Client: The target is Eaf protein from a Salmonella phage: MSNIDKLNDHELVDLKRDIERELKRRAEGPKITTYYVVSCITDAQHFTDMDCALRCLKRVTEDLMEWVAESPENRDYVNRCTGIVGAKLQVEEMNLDHFNMCVAEKYFDDICYPPETAQ

The starting antibody Fv, numbered sequentially along each chain, is: VH: QVQLVQSGAEVKKPGASVKVSCKASGYLPDNSRINWMRQAPGQGLEWMGWILPKDGETTYADKFQGRVTFTLDTSISTAYMELSRLRSDDTAVYYCARQLSSNTYSPGDSFIWGQGTLVTVSS VL: DVVMTQSPLSLPVTLGQPASISCRSSQSLLDFRGYIKLHWYLQKPGQSPQLLIYLASNRASGVPDRFSGSGSGTDFTLKISRVEAEDVGVYYCMQNFLLTLTFGQGTKLEIK

Predicted structure:
């Protein structure tokens, strides 16, 4: 602010607009959106749509059950891995700006889990 | 675009400790592991372990067990690696890399690397 | 820990000729989801590692089709059909099977 007396009238108007925009942003607070996480052992997948997340949860759980049934070695591995064995779905939140960045970078896996009846 | 920014180069004496920071400039979900690797001059990559931001769970490679500690300050999106009882053969570039678990069909595409931090251990 | 063993460790190649790099793991890298958790990276001089091949055989975005990966279980191969000058660097196989992550020793590819 120490050099605002050097700005011409147009620059002052622009600065005022920028200040007003920033103050409005602060008064409104961070915009939050929800997303869904399905995790199993070391893997995590992220979804914008709960139905996609639920289909993922089902598929991951079925894969784990089949793998554990295949051999005693696989069962022993699961027993050693964590205090949490199996897949879980969690609802989480993120800042909308971060969410839009994640969408642009294709971090969400919704397309990988279409409705089964669409097949 | 997400970036990982590491702290600057350090020079340490044998027996000292070093703490390298790794700050995420964008947002990634808490379920993305932060891996630590190092590369001694003219040598290959060596994995040191990982930390999971969600709950602070860690795994250390056997070679570093007992000498390395990973920590987090989630309020500033920053992970730390501290290596103690430094030796001259700990001279290396240390990297953090964040694994993005956003696509099970291509998990290798989800790695984002920090720029590296040179740690020199000399008398 | 899973041990990853690469061969050769040094690979001088004439420009335009094929190259082949082998990687062996101390255990199967096929996870419960059916993914082969083996990846190939190229570290060009002065750069951080860049992904070439993921899940044993899939080319990463922007990687030329002269690169191919193959293998199953514990034995994996990276092939370059015609080596170009820009392919110089160190090639690493890397596993991320479940709880751990391990690199091979690296293969330094040089033009003769």
């Amino acid at each position: 602010m120490s050099n605002i007396d050097k700005l011409n009238d147009h620059e002052l108007v622009d600065l005022k607009r920028d200040i007003e925009r920033e103050l409005k942003r602060r008064a409104e607070g961070p915009k939050i959106t929800t997303y869904y996480v399905v995790s199993c052992i070391t893997d995590a997948q992220h979804f914008t749509d709960m139905d996609c997340a639920l289909r993922c949860l089902k598929r991951v759980t079925e894969d784990l059950m089949e793998w554990v049934a295949e051999s005693p070695e696989n069962r022993d591995y699961v027993n050693r891995c964590t205090g949490i064995v199996g897949a879980k779905l969690q609802v989480e939140e993120m800042n909308l700006d971060h969410f839009n960045m994640c969408v642009a970078e294709k971090y969400f896996d919704d397309i990988c889990y279409p409705p089964e009846t669409a097949q | 675009q997400v970036q990982l920014v590491q702290s600057g180069a350090e020079v340490k004496k044998p027996g000292a400790s070093v703490k390298v920071s790794c700050k995420a400039s964008g947002y990634l979900p808490d379920n993305s592991r932060i891996n630590w690797m190092r590369q001694a001059p003219g040598q290959g990559l060596e994995w040191m372990g990982w930390i999971l931001p969600k709950d602070g769970e860690t795994t250390y490679a056997d070679k570093f067990q007992g000498r390395v500690t990973f920590t987090l300050d989630t309020s500033i999106s920053t992970a730390y690696m501290e290596l103690s009882r430094l030796r001259s053969d700990d001279t290396a570039v240390y990297y953090c890399a964040r694994q993005l678990s956003s696509n099970t069909y291509s998990p290798g595409d989800s790695f984002i690397w920090g720029q590296g931090t040179l740690v020199t251990v000399s008398s | 820990d899973v041990v990853m063993t690469q061969s050769p460790l040094s690979l001088p190649v004439t420009l335009g000729q094929p190259a082949s790099i082998s990687c062996r793991s101390s255990q199967s890298l096929l996870d419960f989801r059916g993914y082969i958790k083996l990846h190939w990276y190229l570290q060009k001089p002065g750069q951080s590692p860049q992904l070439l091949i993921y899940l044993a055989s899939n080319r990463a975005s922007g990687v030329p089709d002269r690169f191919s990966g193959s293998g199953s279980g514990t034995d994996f191969t990276l092939k370059i059909s015609r080596v170009e000058a820009e392919d110089v660097g160190v090639y690493y196989c890397m596993q991320n099977f479940l709880l751990t992550l391990t690199f091979g020793q690296g293969t330094k590819l040089e033009i003769k």

Consultant: Every structure and binding change here is a computational prediction, unconfirmed by measurement.

Client: What happens with heavy-chain R33Q and light-chain R33E together?

Consultant: Predicted binding is far weaker, so the start remains the working design. Heavy-chain R33 hydrogen-bonds to the backbone of target T42, while light-chain R33 bonds to target Q45 and Y113 and forms a salt bridge with D63. Glutamate could be repelled there, but the mutant cannot be placed reliably on the target, and neither substitution can be blamed alone.

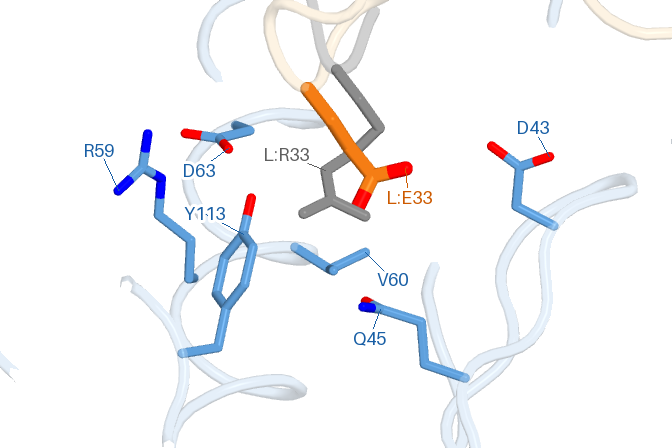
Light-chain R33E with target Q45, D63 and Y113, showing the old side chain in gray, the new in orange and target residues in blue. Only one of the repeated predictions is pictured each time, with dashes for its possible hydrogen bonds; only those that persist from model to model count as bonds in the text.

Client: And heavy-chain S106R, in CDR-H3?

Consultant: It is predicted to be helpful and joins the working design. Serine has no lasting target contact, whereas arginine hydrogen-bonds to the backbone of target K106 and F108 and forms a salt bridge with D109. Its length and positive charge probably let it engage groups beyond serine's reach.

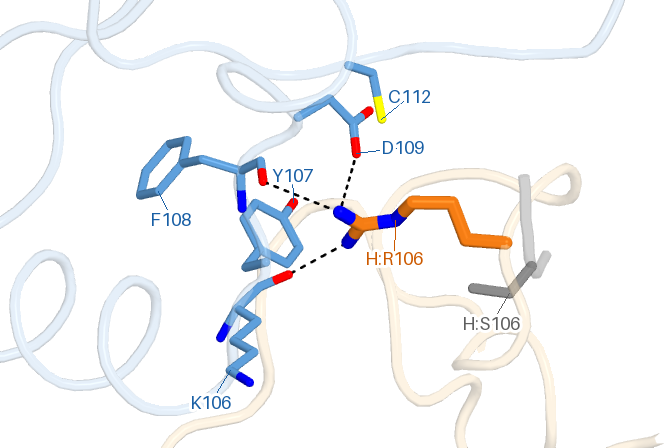
Heavy-chain S106R with target K106, F108 and D109.

Client: How does heavy-chain N31Y fare in CDR-H1?

Consultant: It comes out ahead in the prediction and is kept. Asparagine hydrogen-bonds to target H46. Tyrosine gives up that bond but lies against target V37, A44, H46 and E92 and bonds to E92, so a broad ring with a polar tip seems to suit this patch. Heavy-chain S102 and N103 also gain backbone bonds to target A44.

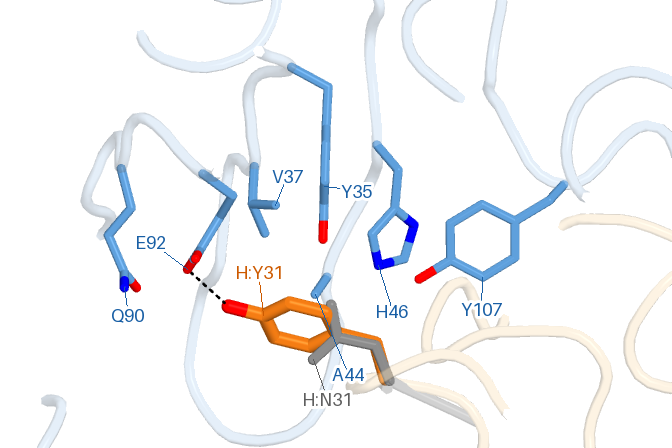
Heavy-chain N31Y with target V37, A44, H46 and E92.

Client: What about its neighbor, heavy-chain S32D?

Consultant: The calculation slightly favors it, and it carries forward. Serine only grazes target Y107, while aspartate rests against it and forms a hydrogen bond. The binder also shifts, adding bonds to target E105, Q90 and T42 and shedding some packing, so the gain may not be purely local.

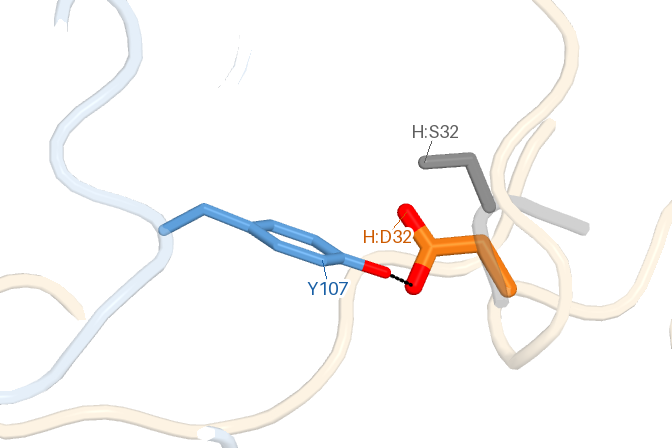
Heavy-chain S32D with target Y107.

Client: What does light-chain L99M do in CDR-L3?

Consultant: Predicted binding is about the same, so leucine stays. Methionine retains the contacts with target C81 and T82 and adds I41 and Y77, but the wider reach brings no evident benefit.

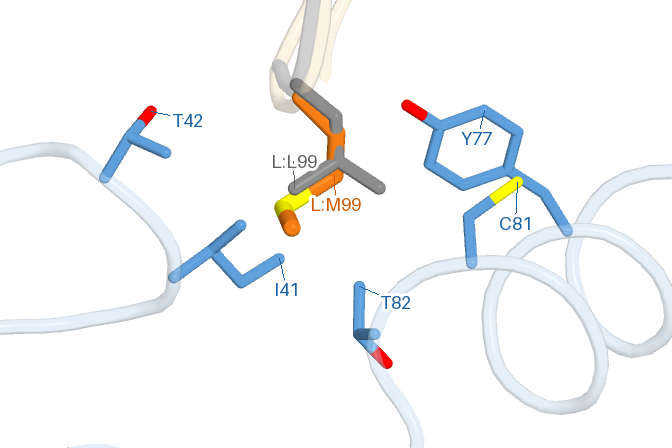
Light-chain L99M with target I41, Y77, C81 and T82.

Client: Suppose heavy-chain P29N is combined with light-chain L98G?

Consultant: That mutant is slightly superior by the score, and both substitutions enter the working design. In CDR-H1, asparagine keeps proline's contact with target Y107 and adds a hydrogen bond to H98. In CDR-L3, glycine loses leucine's packing against target I41 and Y77 and its backbone bond to T42. The new bond may outweigh those losses, but this pair does not separate the effects.

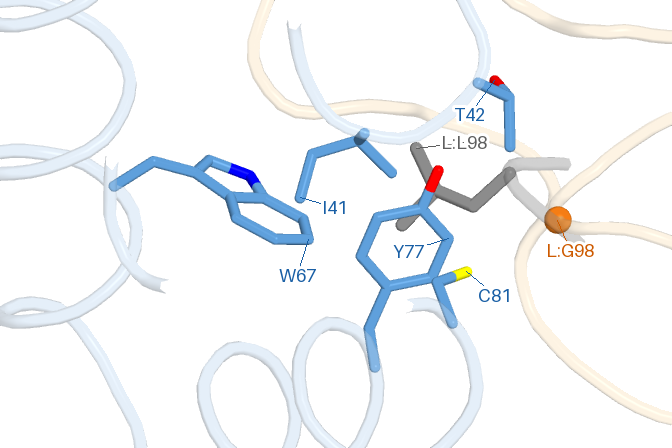
Light-chain L98G with target I41, T42 and Y77.

Client: How about heavy-chain T104S, in CDR-H3?

Consultant: It is predicted to be harmless but no better, and threonine stays. Both residues hydrogen-bond to target D109 through backbone and side chain, and both touch I111, so threonine's methyl group appears dispensable.

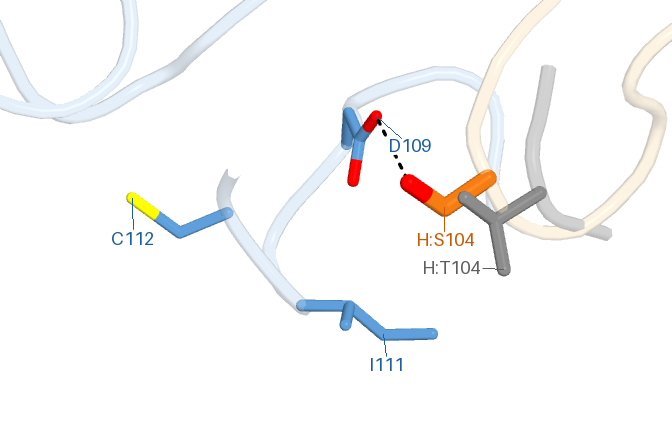
Heavy-chain T104S with target D109 and I111.

Client: And heavy-chain N29L, back in CDR-H1?

Consultant: It is disfavored by the calculation, so asparagine is retained. Leucine sits against target H98 and Y107, but its side chain cannot make the hydrogen bond to H98. Nearby heavy-chain Y27, Y31 and D32 lose some packing too. This suggests that asparagine's polar contact helps seat the loop.

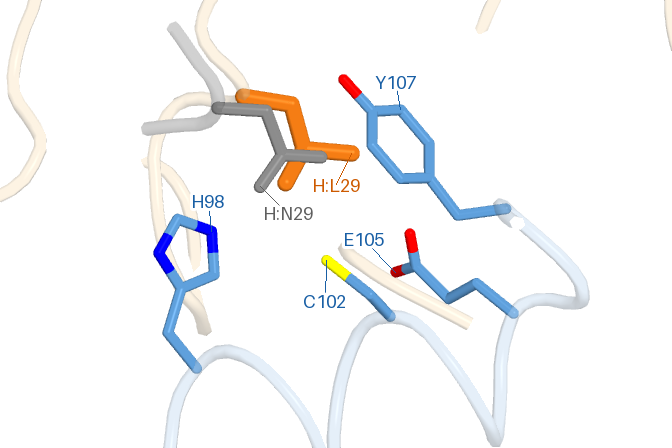
Heavy-chain N29L with target H98 and Y107.

Client: What comes of heavy-chain Y105F, in CDR-H3?

Consultant: It comes out level in the prediction, leaving tyrosine in place. Phenylalanine preserves the contacts with target K106 and I111 and adds D109, so the hydroxyl seems to contribute little.

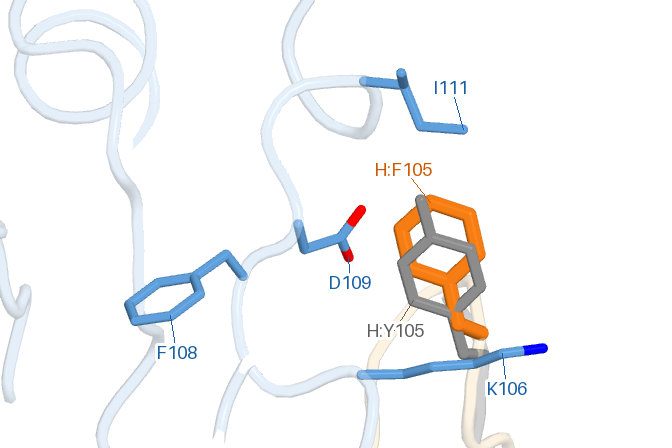
Heavy-chain Y105F with target K106, D109 and I111.

Client: And light-chain Q27Y, in CDR-L1?

Consultant: Predicted binding hardly changes, and glutamine stays. It only brushes target R80, and tyrosine merely skims E73 and R80. The position is probably too peripheral for a ring to matter.

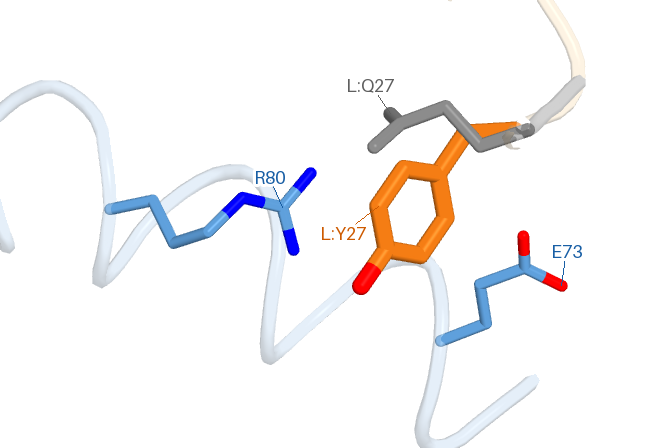
Light-chain Q27Y with target E73 and R80.

Client: What about heavy-chain D32Q together with heavy-chain N103S?

Consultant: The pair is predicted to be very harmful and is dropped. In CDR-H1, glutamine still touches target Y107 but hydrogen-bonds to E105 instead. In CDR-H3, the shorter serine loses asparagine's bond to the backbone of target K106 and most of its contact with D109. The binder shifts, and heavy-chain N29 loses its bond to target H98. Either substitution, or both, could be responsible.

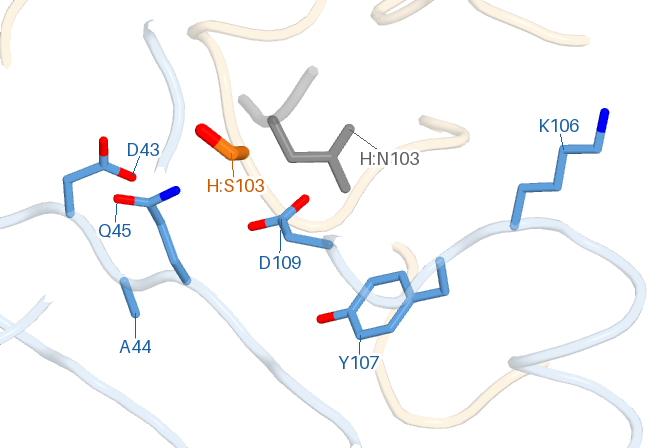
Heavy-chain N103S with target D43, A44, Q45, K106 and D109.

Client: How does heavy-chain T104M compare?

Consultant: It is roughly equal by the score and is not adopted. Methionine loses threonine's side-chain bond to target D109 but keeps the backbone bond and the contact with I111. As with serine, those shared contacts may be all this position needs.

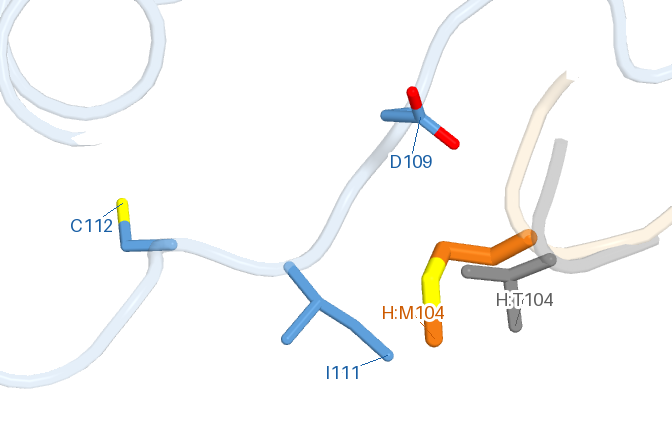
Heavy-chain T104M with target D109 and I111.

Client: What does heavy-chain K54H do in CDR-H2?

Consultant: The calculation has no clear preference, so lysine remains. Its salt bridge with target E92 becomes a hydrogen bond from histidine, and either polar partner apparently serves.

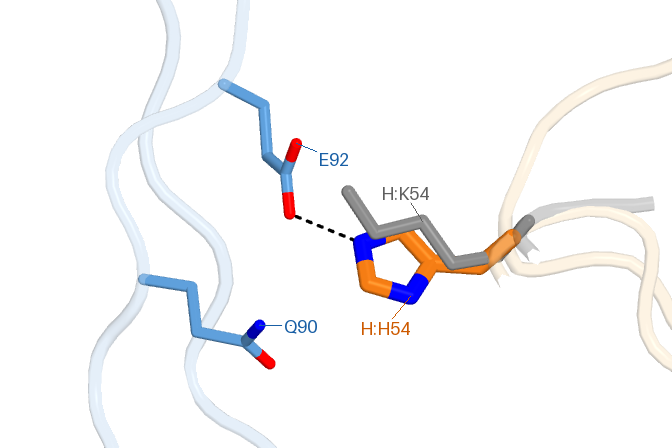
Heavy-chain K54H with target Q90 and E92.

Client: And light-chain G98P, in CDR-L3?

Consultant: It is predicted to be neutral, and the working design keeps glycine. Where glycine scarcely meets the target, proline restores the backbone bond to T42 and the packing against Y77. Those contacts may be worth little, or be offset by the heavy chain's lost contacts with target I111.

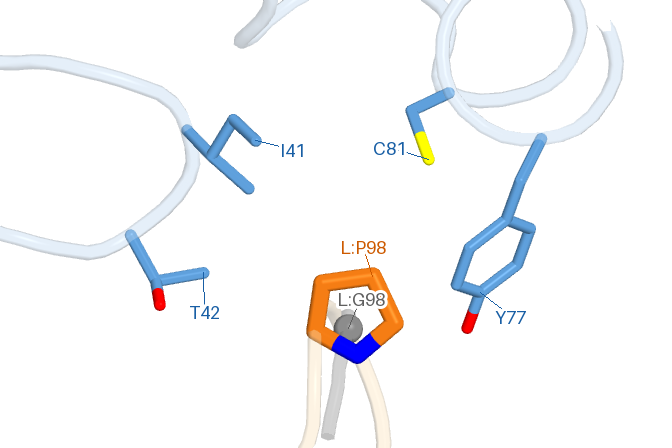
Light-chain G98P with target T42 and Y77.

Client: What happens with heavy-chain Y105G?

Consultant: Predicted binding is essentially unchanged, and tyrosine stays. Removing the ring loses the packing against target I111 and leaves only faint contact with K106. The ring seems dispensable, though new bonds from heavy-chain S101 and S102 to target Y107 may compensate.

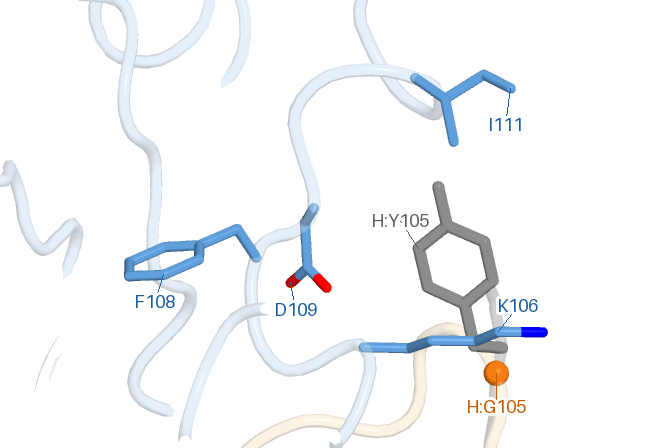
Heavy-chain Y105G with target K106 and I111.

Client: How does light-chain D31M fare in CDR-L1?

Consultant: It comes out slightly behind in the prediction and is set aside. Methionine removes a negative charge near target D43 and settles against W67 and Y77, which looks attractive, so the local contacts do not explain the result. Some heavy-chain contacts are lost, but they also vanish in neutral mutants.

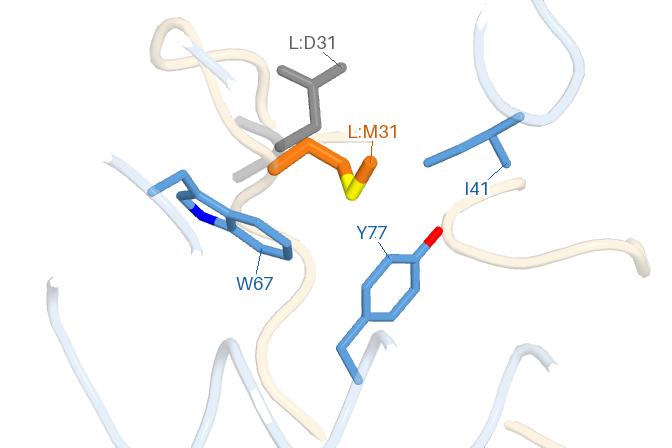
Light-chain D31M with target W67 and Y77.

Client: Which design is best overall?

Consultant: The one carrying heavy-chain P29N, N31Y, S32D and S106R with light-chain L98G. Its predicted binding is far stronger than the start's, and its interface is modelled with confidence. Its sequence is: VH: QVQLVQSGAEVKKPGASVKVSCKASGYLNDYDRINWMRQAPGQGLEWMGWILPKDGETTYADKFQGRVTFTLDTSISTAYMELSRLRSDDTAVYYCARQLSSNTYRPGDSFIWGQGTLVTVSS VL: DVVMTQSPLSLPVTLGQPASISCRSSQSLLDFRGYIKLHWYLQKPGQSPQLLIYLASNRASGVPDRFSGSGSGTDFTLKISRVEAEDVGVYYCMQNFGLTLTFGQGTKLEIK

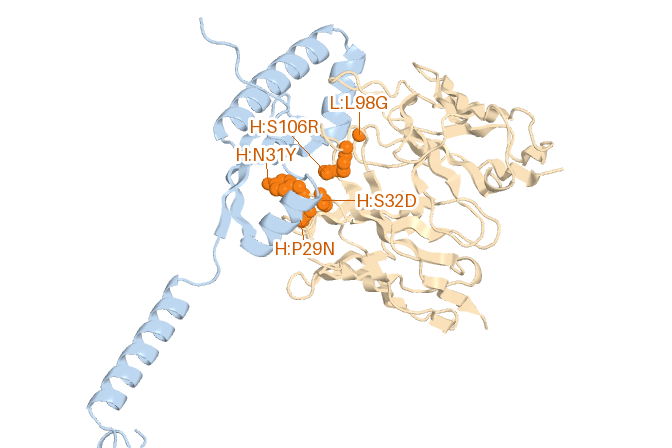
The whole final complex, with the target in pale blue, the binder in pale orange and side chains that differ from the start as orange spheres.

Client: So what does this target want from a binder?

Consultant: The predictions favor a CDR-H1 that combines packing with well-placed hydrogen bonds. That means tyrosine at heavy-chain 31 against target V37, A44, H46 and E92, asparagine at heavy-chain 29 for target H98 and, more modestly, aspartate at heavy-chain 32 for target Y107. In CDR-H3 they favor a long hydrogen-bond donor, arginine, at heavy-chain 106, which in the final model reaches the backbone of target E105 and K106.

Light-chain F32 covers a largely hydrophobic patch including target I41, V60, L64 and W67, while light-chain R33 and K37 pair with target D43, though no mutant isolates their contributions. Heavy-chain 54, 104 and 105 and light-chain 27, 98 and 99 tolerate the single substitutions tried, without gain.

The predictions argue against replacing heavy-chain R33 and light-chain R33 together, or heavy-chain D32 and N103 together. They also disfavor trading a polar side chain for a hydrophobic one at heavy-chain 29 and, mildly, at light-chain 31, even where that adds packing.